Side-chain edits in an antibody Fv modelled against Arabidopsis SWAP1

A helical lysine, just past a short asparagine-glycine-threonine loop, marks this site on SUPPRESSOR-OF-WHITE-APRICOT/SURP RNA-binding domain containing protein 1 (SWAP1) of Arabidopsis thaliana. All structures and binding outcomes described here are computed, and none is measured.

Target sequence: LPADVAMELNGVLGNLNGTKESIKSAKIWFMQRSPFAPALAEALRDRVFAMDDSDRQMHIVYLANDILFDSLQRRTNLHEFDNEALAFRPILGSMLGRIYHFPQNKEENQSRLEKILQFWASKEVFDQDTISSLEKEMKSGP

Starting Fv: VH: QVQLQESGPGLVKPSQTLSLTCTVSGYSFTDYYIHWVRQAPGQGLEWMGSINPSGGSTSYNQKFKDRLTISKDTSKNQVVLTMTNMDPVDTATYYCARDLYFGEYYFDYWGHGTLVTVSS VL: DIVMTQTPLSLPVTPGEPASISCRASQSVSSYLAWYQQKPGQAPRLLIYDASNRATGIPPRFSGSGYGTDFTLTINNIESEDAAYYFCQQYDNLPYTFGEGTKVEIK

The predicted pose of the binder on its target:
Amino acid sequence: LPADVAMELNGVLGNLNGTKESIKSAKIWFMQRSPFAPALAEALRDRVFAMDDSDRQMHIVYLANDILFDSLQRRTNLHEFDNEALAFRPILGSMLGRIYHFPQNKEENQSRLEKILQFWASKEVFDQDTISSLEKEMKSGP
Amino acid sequence: QVQLQESGPGLVKPSQTLSLTCTVSGYSFTDYYIHWVRQAPGQGLEWMGSINPSGGSTSYNQKFKDRLTISKDTSKNQVVLTMTNMDPVDTATYYCARDLYFGEYYFDYWGHGTLVTVSS
Amino acid sequence: DIVMTQTPLSLPVTPGEPASISCRASQSVSSYLAWYQQKPGQAPRLLIYDASNRATGIPPRFSGSGYGTDFTLTINNIESEDAAYYFCQQYDNLPYTFGEGTKVEIK
């Protein structure tokens, strides 16, 4: 990940505050850097692990959600994952697991994360086998 | 069962401050943004602003930012709209509506609305 | 602000016939568009979200289509209870904005 992109990412995540416009702005920035999607997704997972505030961790999950929906709308083959879906798949299990087992707001966040997985299944962001695998990874922890 | 209910005065004099309350039930208060939308008689809908239930962060339509405050009371499951310096053009039915915190950006449940008339 | 323009503003219909309402955005809103029904003295009721998905409990005679700037709400087999105002709403950019509404009336 280039140093200038990494520095920009820190600024973007610093402006993430739980409003829909802050999440949308971060998503627009991310989508403009689609070639770096795998490294950026990994950096988002690493940031969730470094955070000690589950509200801020959830903001990153909502950012990932917005990115995945933007990329889904651009998907040219309904039966193949798009670039961003492929970038996020390997890191989502551990990212969600970190929050699922985090002590702050644990019950609320567990419910929210289960709802997000159901939402992704219902919108076909990922196929059912992938959703089942993510749920298993999430509940098992990182 | 999901319910949103607006309450407040039906009549406000020009230059006074309006305070409306949206009380919600049947769902977890912190899972949904609450929005305020108004509709002048015989006219379309106008989005005013919203509040994130989890942290209290607000977004306002720029048209109203200098006189509109949206706040919450989590213990009462309430969101409060406060608007200063009311004018007769602010006469409208005021609705609260909810919007899922993630993944849904449209209003799936609305309150019944409360008519506010601004007149001397 | 994104301007949402609805046509027609008034639409007389006969029960059993189809009706269509158009909504045009001043810039692309992708698929981030909802349709609402509002009966006199009542709050809006969500019909369609994401341009084409029916909300829970909405009968299949309601359908939506479109992408980008041009969207259509179609009501097949109009029933008398469908007499109402219909609004589109974009949720791509703040502020959220609504169409002026279309009054559907039974003839």

Binder residues carry the prefix H: (heavy chain) or L: (light chain), and unprefixed residues belong to the target. Numbering is sequential along each chain and follows no antibody scheme.

In the starting model, the lysine, K20, forms a salt bridge with H:D99, hydrogen-bonds to the CDR-H3 backbone and lies against H:Y33 and H:Y105. H:Y101 and H:F102 cover a hydrophobic patch formed by Y62, I116 and F119. CDR-H2 meets the loop at N17 and G18, H:D31 pairs with R112 and K115, and CDR-L3 faces E21 and K24. Each candidate is built from and compared with the incumbent, the best design so far.

(1) With D to E at position H:99 and L to W at position L:94, predicted binding is about on par with the starting design. The longer acid keeps the K20 salt bridge and also rests against that lysine. The indole spans K20, E21 and K24, where leucine meets only E21. The added contact brings no net benefit, and neither edit is kept.

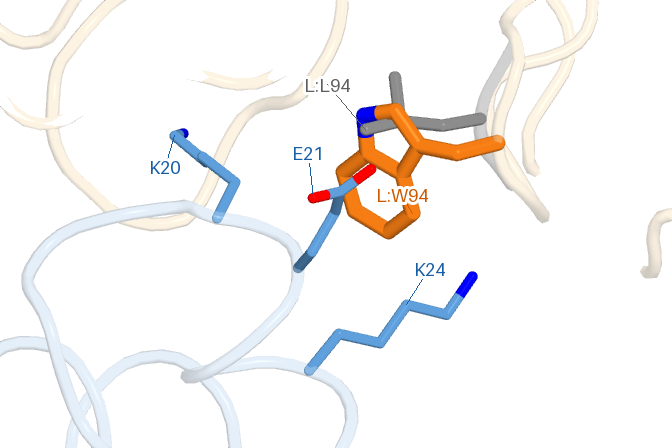
L to W at position L:94, with the old side chain in gray, the new one in orange and target residues K20, E21 and K24 in blue. In every panel, a dashed line is a polar contact in that particular model; the text counts only contacts that most of the models share.

(2) The candidate with N to W at position L:53 and D to Y at position L:92 shows slightly poorer predicted binding. Neither side chain at L:53 engages the target steadily. L:Y92 keeps the backbone hydrogen bond to K24 but, being uncharged, gives up the salt bridge, a possible source of the small loss. The starting design stands.

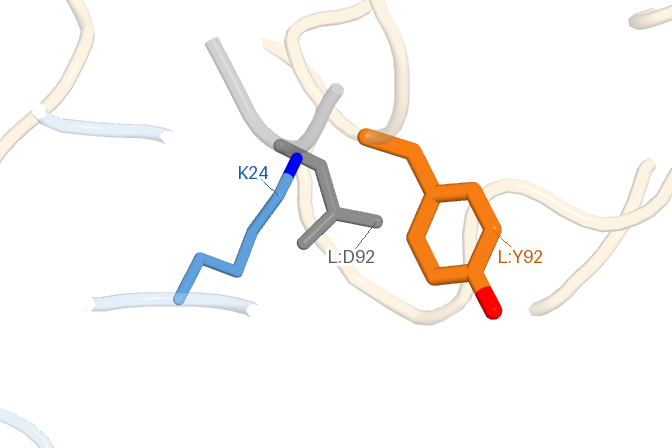
D to Y at position L:92, beside K24.

(3) For S to N at position L:31 and L to W at position L:94, the computed verdict is stabilizing for binding. L:N31 only grazes Q73, to which serine hydrogen-bonds, while tryptophan again extends across K20, E21 and K24. That broader cover is a plausible cause, although the same tryptophan gives no net gain alongside H:E99 in candidate 1. Both edits enter the incumbent.

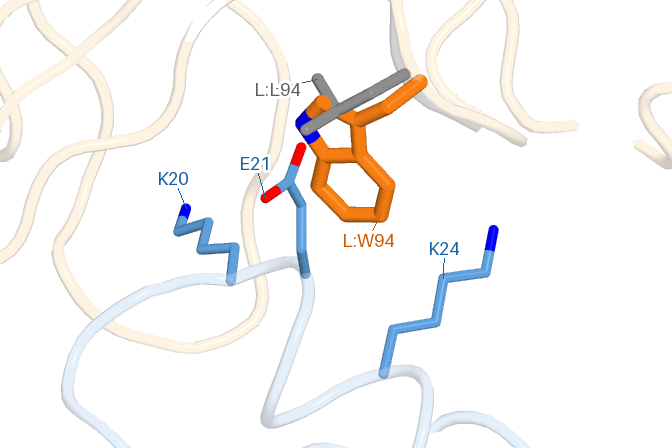
L to W at position L:94, with K20, E21 and K24.

(4) N to S at position L:31 and N to E at position L:93 give a binder predicted to be looser than the incumbent. The marginal contacts of these positions, with Q73 and K24 respectively, lapse, and L:W94 no longer lies against K24. The new glutamate finds no steady partner despite the nearby lysine. Both edits are dropped.

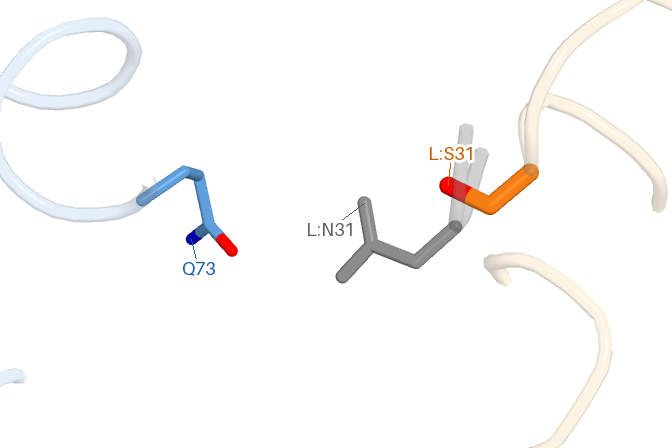
N to S at position L:31, near Q73.

(5) The candidate with Y to F at position H:101 and N to S at position L:31 shows better modelled binding. Without the hydroxyl, H:101 loses a hydrogen bond to the R112 backbone, but its ring adds K115 to its contacts with Y62, R112 and I116. A nonpolar ring may suit the aliphatic stems of these basic residues. L:31 skims Q73 either way, making phenylalanine the likelier contributor. Both edits are carried forward.

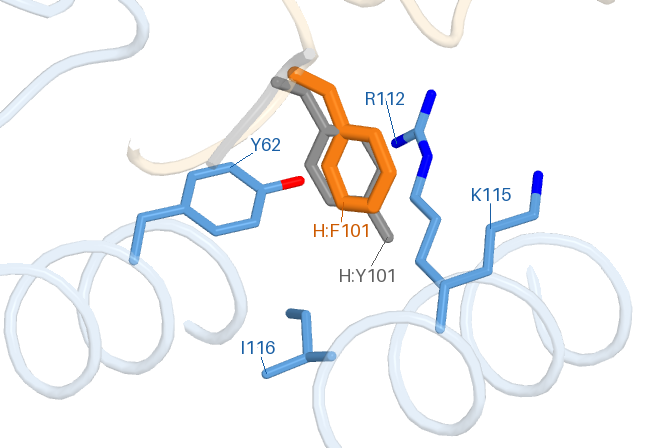
Y to F at position H:101, among Y62, R112, K115 and I116.

(6) F to Y at position H:101 and E to Q at position H:104 are together predicted to destabilize binding. The tyrosine holds Y62 and R112 but loses K115 and I116. H:104 bonds to K20 through its backbone with either side chain. Elsewhere, L:Y32 and L:D50 gain hydrogen bonds to Q73, while H:S57 leaves G18 and L:W94 leaves K24. Reduced nonpolar contact may explain the decline, and the incumbent stays.

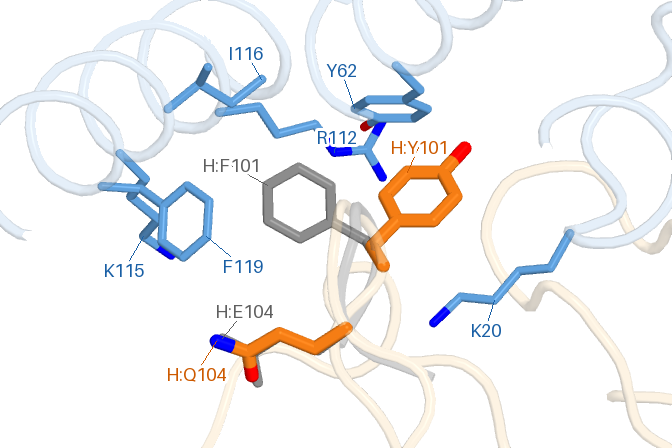
F to Y at position H:101 and E to Q at position H:104, with K20, Y62, R112, K115, I116 and F119.

(7) With F to Y at position H:101 and G to S at position H:103, the binder is expected to be looser than the incumbent. Tyrosine bonds to the R112 backbone but again forfeits K115 and I116. The glycine lies lightly against K20, N65 and D66, whereas serine leans on F119. H:S54 also loses a hydrogen bond to R112, and L:W94 loses K20. The cost cannot be assigned to one edit, and neither is kept.

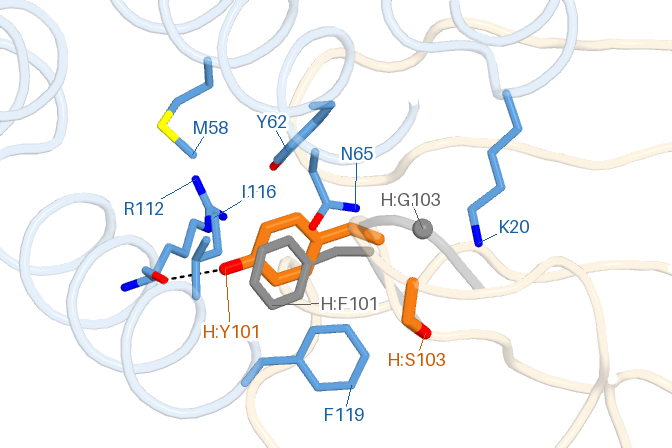
F to Y at position H:101 and G to S at position H:103, with K20, Y62, N65, R112, I116 and F119.

(8) The candidate with S to D at position H:57, F to Y at position H:101 and E to Q at position H:104 shows better predicted binding. Where serine touches G18, H:D57 lies along N17 and G18 and hydrogen-bonds to the G18 backbone. H:Y101 trades K115 for a bond to the R112 backbone, and H:Q104 keeps the backbone bond to K20. Only H:D57 separates this design from candidate 6, so it earns the credit, probably through a closer fit to the loop. All three edits are carried forward.

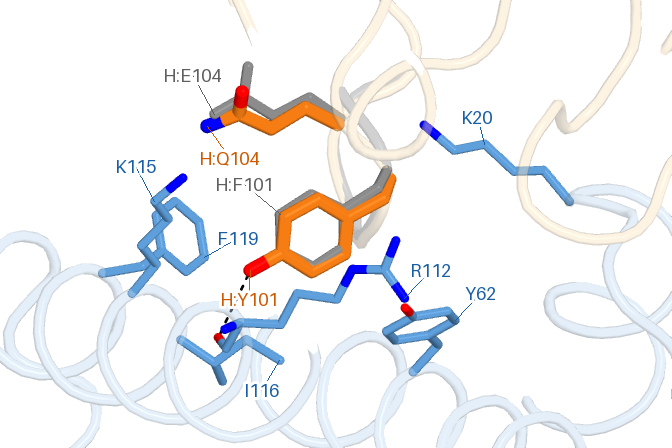
F to Y at position H:101 and E to Q at position H:104, near K20, Y62, R112, K115, I116 and F119.

(9) For S to R at position H:54, D to T at position H:57 and W to F at position L:94, the computed verdict is roughly neutral. Serine only brushes D55 and R112, while arginine forms salt bridges with D55 and E108 and bonds to N109, though its charge sits near that of R112. Threonine bonds to the N17 backbone but abandons G18, and phenylalanine keeps K20 and E21 without K24. Gains and losses may cancel. The incumbent is unchanged.

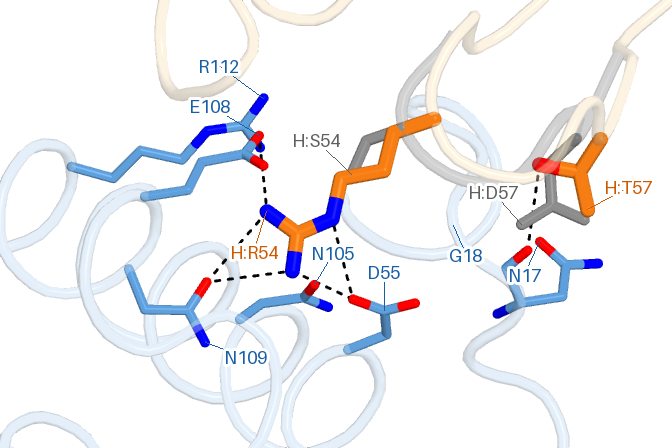
S to R at position H:54 and D to T at position H:57, with N17, G18, D55, E108, N109 and R112.

(10) S to R at position H:54, D to Q at position H:57, Y to F at position H:101 and W to F at position L:94 give a binder predicted to be tighter than the incumbent. Arginine again pairs with D55 and E108, and glutamine covers N17 and G18 without aspartate's hydrogen bond. H:F101 gains K115 but loses I116 and the R112 backbone bond. L:F94 now spans K20, E21 and K24, although L:D92 loses its bonds to K24. The differences from candidate 9 point to H:Q57, H:F101 or both. All four edits are kept.

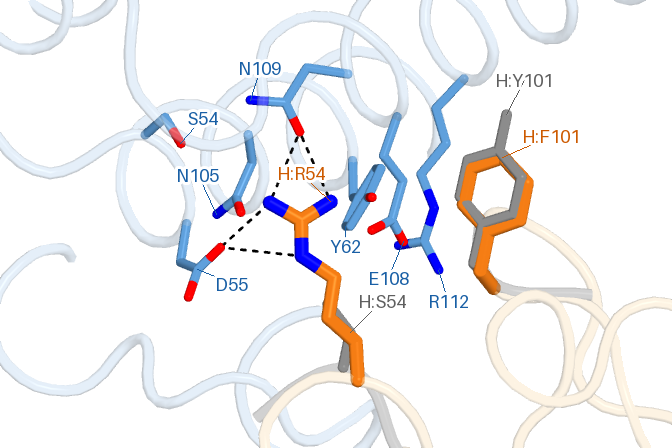
Y to F at position H:101 and S to R at position H:54, with D55, Y62, N105, E108, N109 and R112.

(11) The candidate with S to D at position H:28 shows essentially unchanged predicted binding. This CDR-H1 position has no lasting contact with the target before or after the edit, so the added charge apparently has nothing to act on. Serine remains.

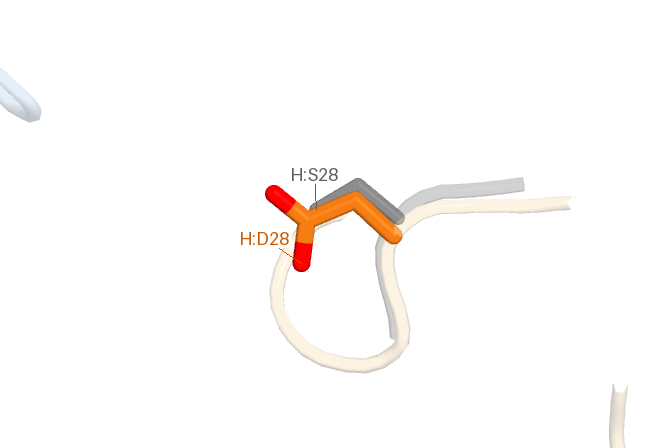
S to D at position H:28, with no target residue close enough to be drawn.

(12) Q to D at position H:57, F to W at position H:101 and Q to E at position H:104 are together modelled as destabilizing for binding. Each position keeps its partners and adds something: aspartate bonds to the G18 backbone, tryptophan reaches I116 and glutamate rests on F119. The contacts therefore do not explain the loss. The incumbent stays.

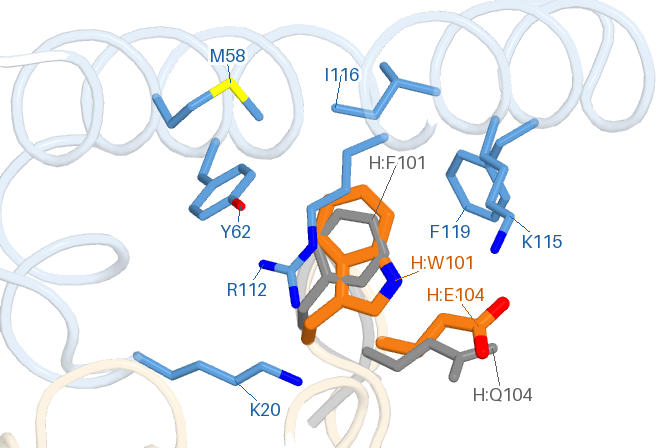
F to W at position H:101 and Q to E at position H:104, with K20, Y62, R112, K115, I116 and F119.

(13) With S to D at position H:28, N to D at position L:53 and D to E at position L:92, expected binding is about level with the incumbent. H:D28 still has no steady partner, and L:D53 comes only to the edge of K123. L:E92 extends a glancing contact with K24 to K27 and I28. None of these peripheral acids forms a salt bridge, and none is adopted.

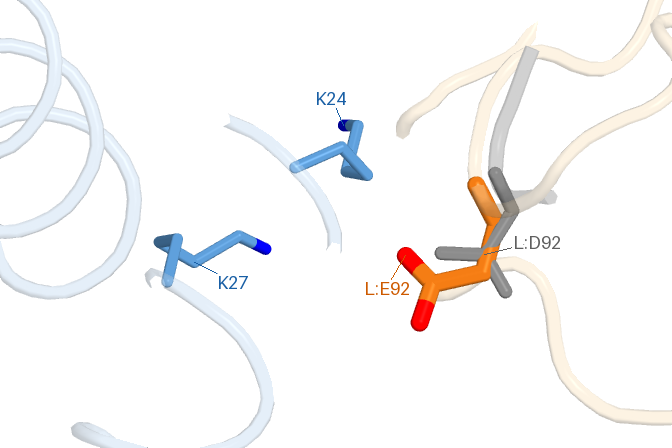
D to E at position L:92, near K24 and K27.

(14) The candidate with Y to Q at position H:33, Q to L at position H:57 and Q to W at position H:104 shows far poorer predicted binding. Its placement on the target is too uncertain for new contacts to be read. In the incumbent, H:Y33 bonds to the G18 backbone and flanks K20, H:Q57 covers N17 and G18, and the H:Q104 backbone bonds to K20. Disturbing the lysine's surroundings and the adjacent loop at once may remove an anchor, but no edit is isolated. All are discarded.

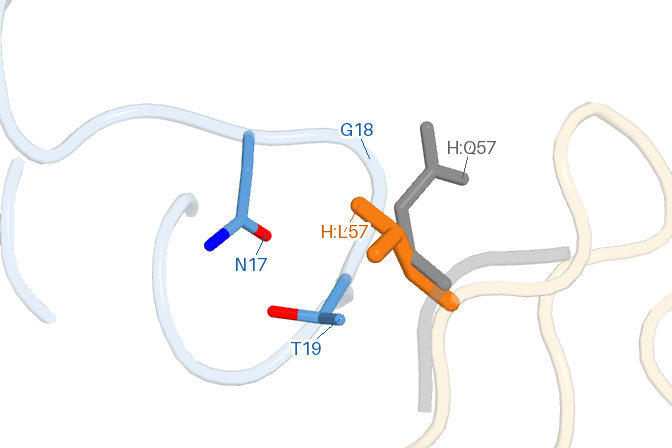
Q to L at position H:57, with N17, G18 and T19.

(15) For N to H at position H:52, F to Y at position H:101 and Q to E at position H:104, the computed verdict is strongly destabilizing. Histidine touches G18 without asparagine's hydrogen bond to its backbone, and H:Q57 loses G18. H:Y101 exchanges K115 for I116 and the R112 backbone bond, while H:E104 adds F119. Those two residues occur in earlier incumbents, so suspicion falls on the bulkier ring at H:52, though they may share the cost. The incumbent stands.

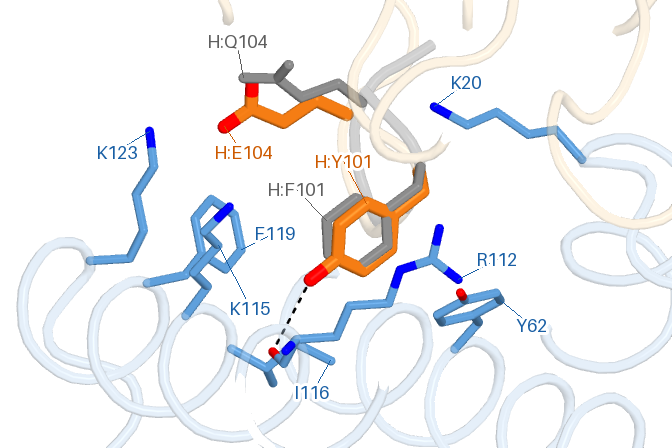
F to Y at position H:101 and Q to E at position H:104, with K20, Y62, R112, K115, I116 and F119.

(16) R to H at position H:54 gives a binder predicted to be slightly tighter than the incumbent. Histidine replaces the salt bridges to D55 and E108 with hydrogen bonds and gives up N105 and N109. It also ends the close approach of a positive charge to R112. A compact, mostly neutral side chain may suit a spot where acids and a base lie together. The edit is kept, and in this model the backbone bond to K20 passes from H:Q104 to H:G103.

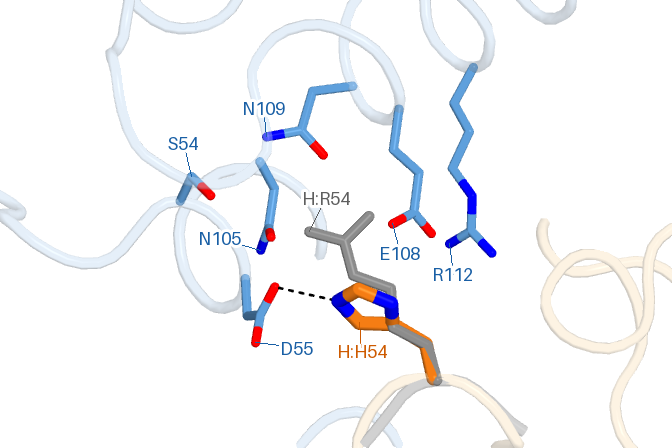
R to H at position H:54, among D55, N105, E108, N109 and R112.

(17) The candidate with G to L at position H:103 shows far poorer modelled binding. Leucine reaches I116 and F119, but the position's backbone hydrogen bond to K20 disappears. Further away, H:T30 and H:D31 lose their bonds to R112, and H:H54 loses its bond to D55. A bulky side chain here probably reshapes CDR-H3 or shifts the Fv, at a cost that the new hydrophobic contact cannot repay. Glycine stays.

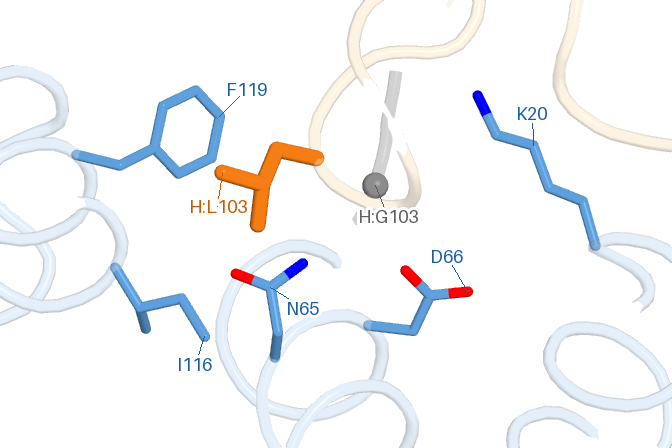
G to L at position H:103, with K20, N65, D66, I116 and F119.

(18) S to D at position H:28, H to R at position H:54 and Q to D at position H:57 are together predicted to destabilize binding. H:D28 remains unengaged. Arginine restores the salt bridges to D55 and E108 along with the like charge beside R112, and aspartate bonds to the G18 backbone but loses N17. Because H:D28 alone is neutral and H:R54 alone is only slightly inferior, H:D57 plausibly adds to the loss, despite its earlier advantage over serine. No edit is retained.

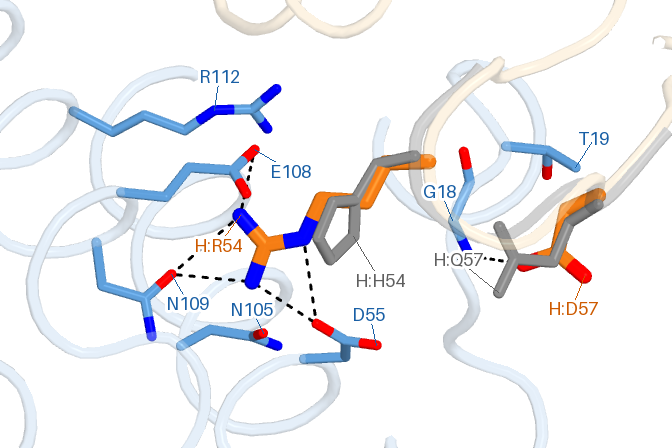
H to R at position H:54 and Q to D at position H:57, with G18, T19, D55, E108, N109 and R112.

(19) With T to S at position H:58, predicted binding is about on par with the incumbent. Either side chain only skirts T19, so the threonine methyl appears to matter little. H:Q57 loses G18 and H:S59 loses its hydrogen bond to E21 without evident penalty. Threonine is retained.

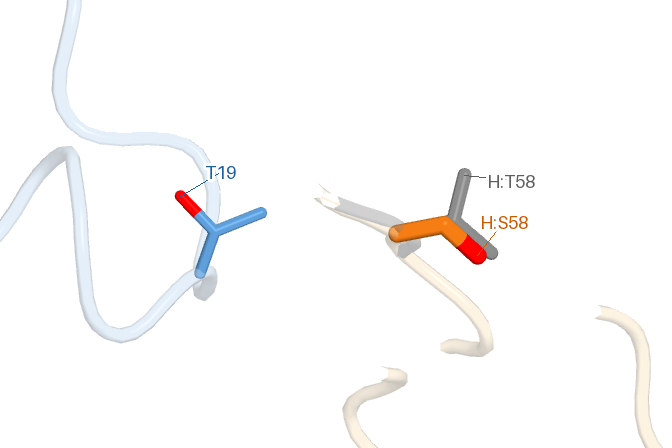
T to S at position H:58, beside T19.

The best design overall is candidate 16, whose predicted binding is far better than that of the start and whose interface is modelled with confidence. It carries S to H at position H:54, S to Q at position H:57, Y to F at position H:101, E to Q at position H:104 and L to F at position L:94.

Final Fv: VH: QVQLQESGPGLVKPSQTLSLTCTVSGYSFTDYYIHWVRQAPGQGLEWMGSINPHGGQTSYNQKFKDRLTISKDTSKNQVVLTMTNMDPVDTATYYCARDLFFGQYYFDYWGHGTLVTVSS VL: DIVMTQTPLSLPVTPGEPASISCRASQSVSSYLAWYQQKPGQAPRLLIYDASNRATGIPPRFSGSGYGTDFTLTINNIESEDAAYYFCQQYDNFPYTFGEGTKVEIK

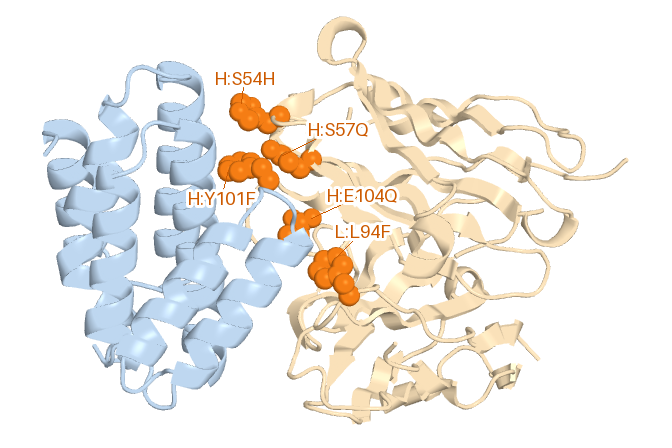
The final complex, with the target in pale blue, the binder in pale orange and the side chains that differ from the start as orange spheres.

The predictions favor a binder that encloses K20 with an acid at H:99, aromatic rings at H:33 and H:105, and backbone hydrogen bonds from a CDR-H3 that keeps glycine at H:103. At the neighbouring loop, they favor keeping the bonds from H:Y33 and H:N52 to the G18 backbone, although both residues are edited only alongside others. H:57 does best with a polar side chain that covers N17 and G18: aspartate improves on serine, and glutamine appears better still.

On the hydrophobic patch, the favored design places phenylalanines at H:101 and H:102, with H:D31 pairing with R112 and K115 alongside. An aromatic ring at L:94 lies across K20, E21 and K24. Support for the choices at H:101 and L:94 comes from combined edits, and that for H:31, H:102 and H:105 from contacts alone. At H:54, histidine is slightly preferred to arginine for engaging D55 and E108 beside R112.

The predictions offer no reward for extra acids at the periphery, such as H:28 or L:53. They weigh most heavily against bulk at H:103 and against the combinations that replace H:Y33 or H:N52, so added contact should not come at the expense of the hydrogen bonds around G18 and K20.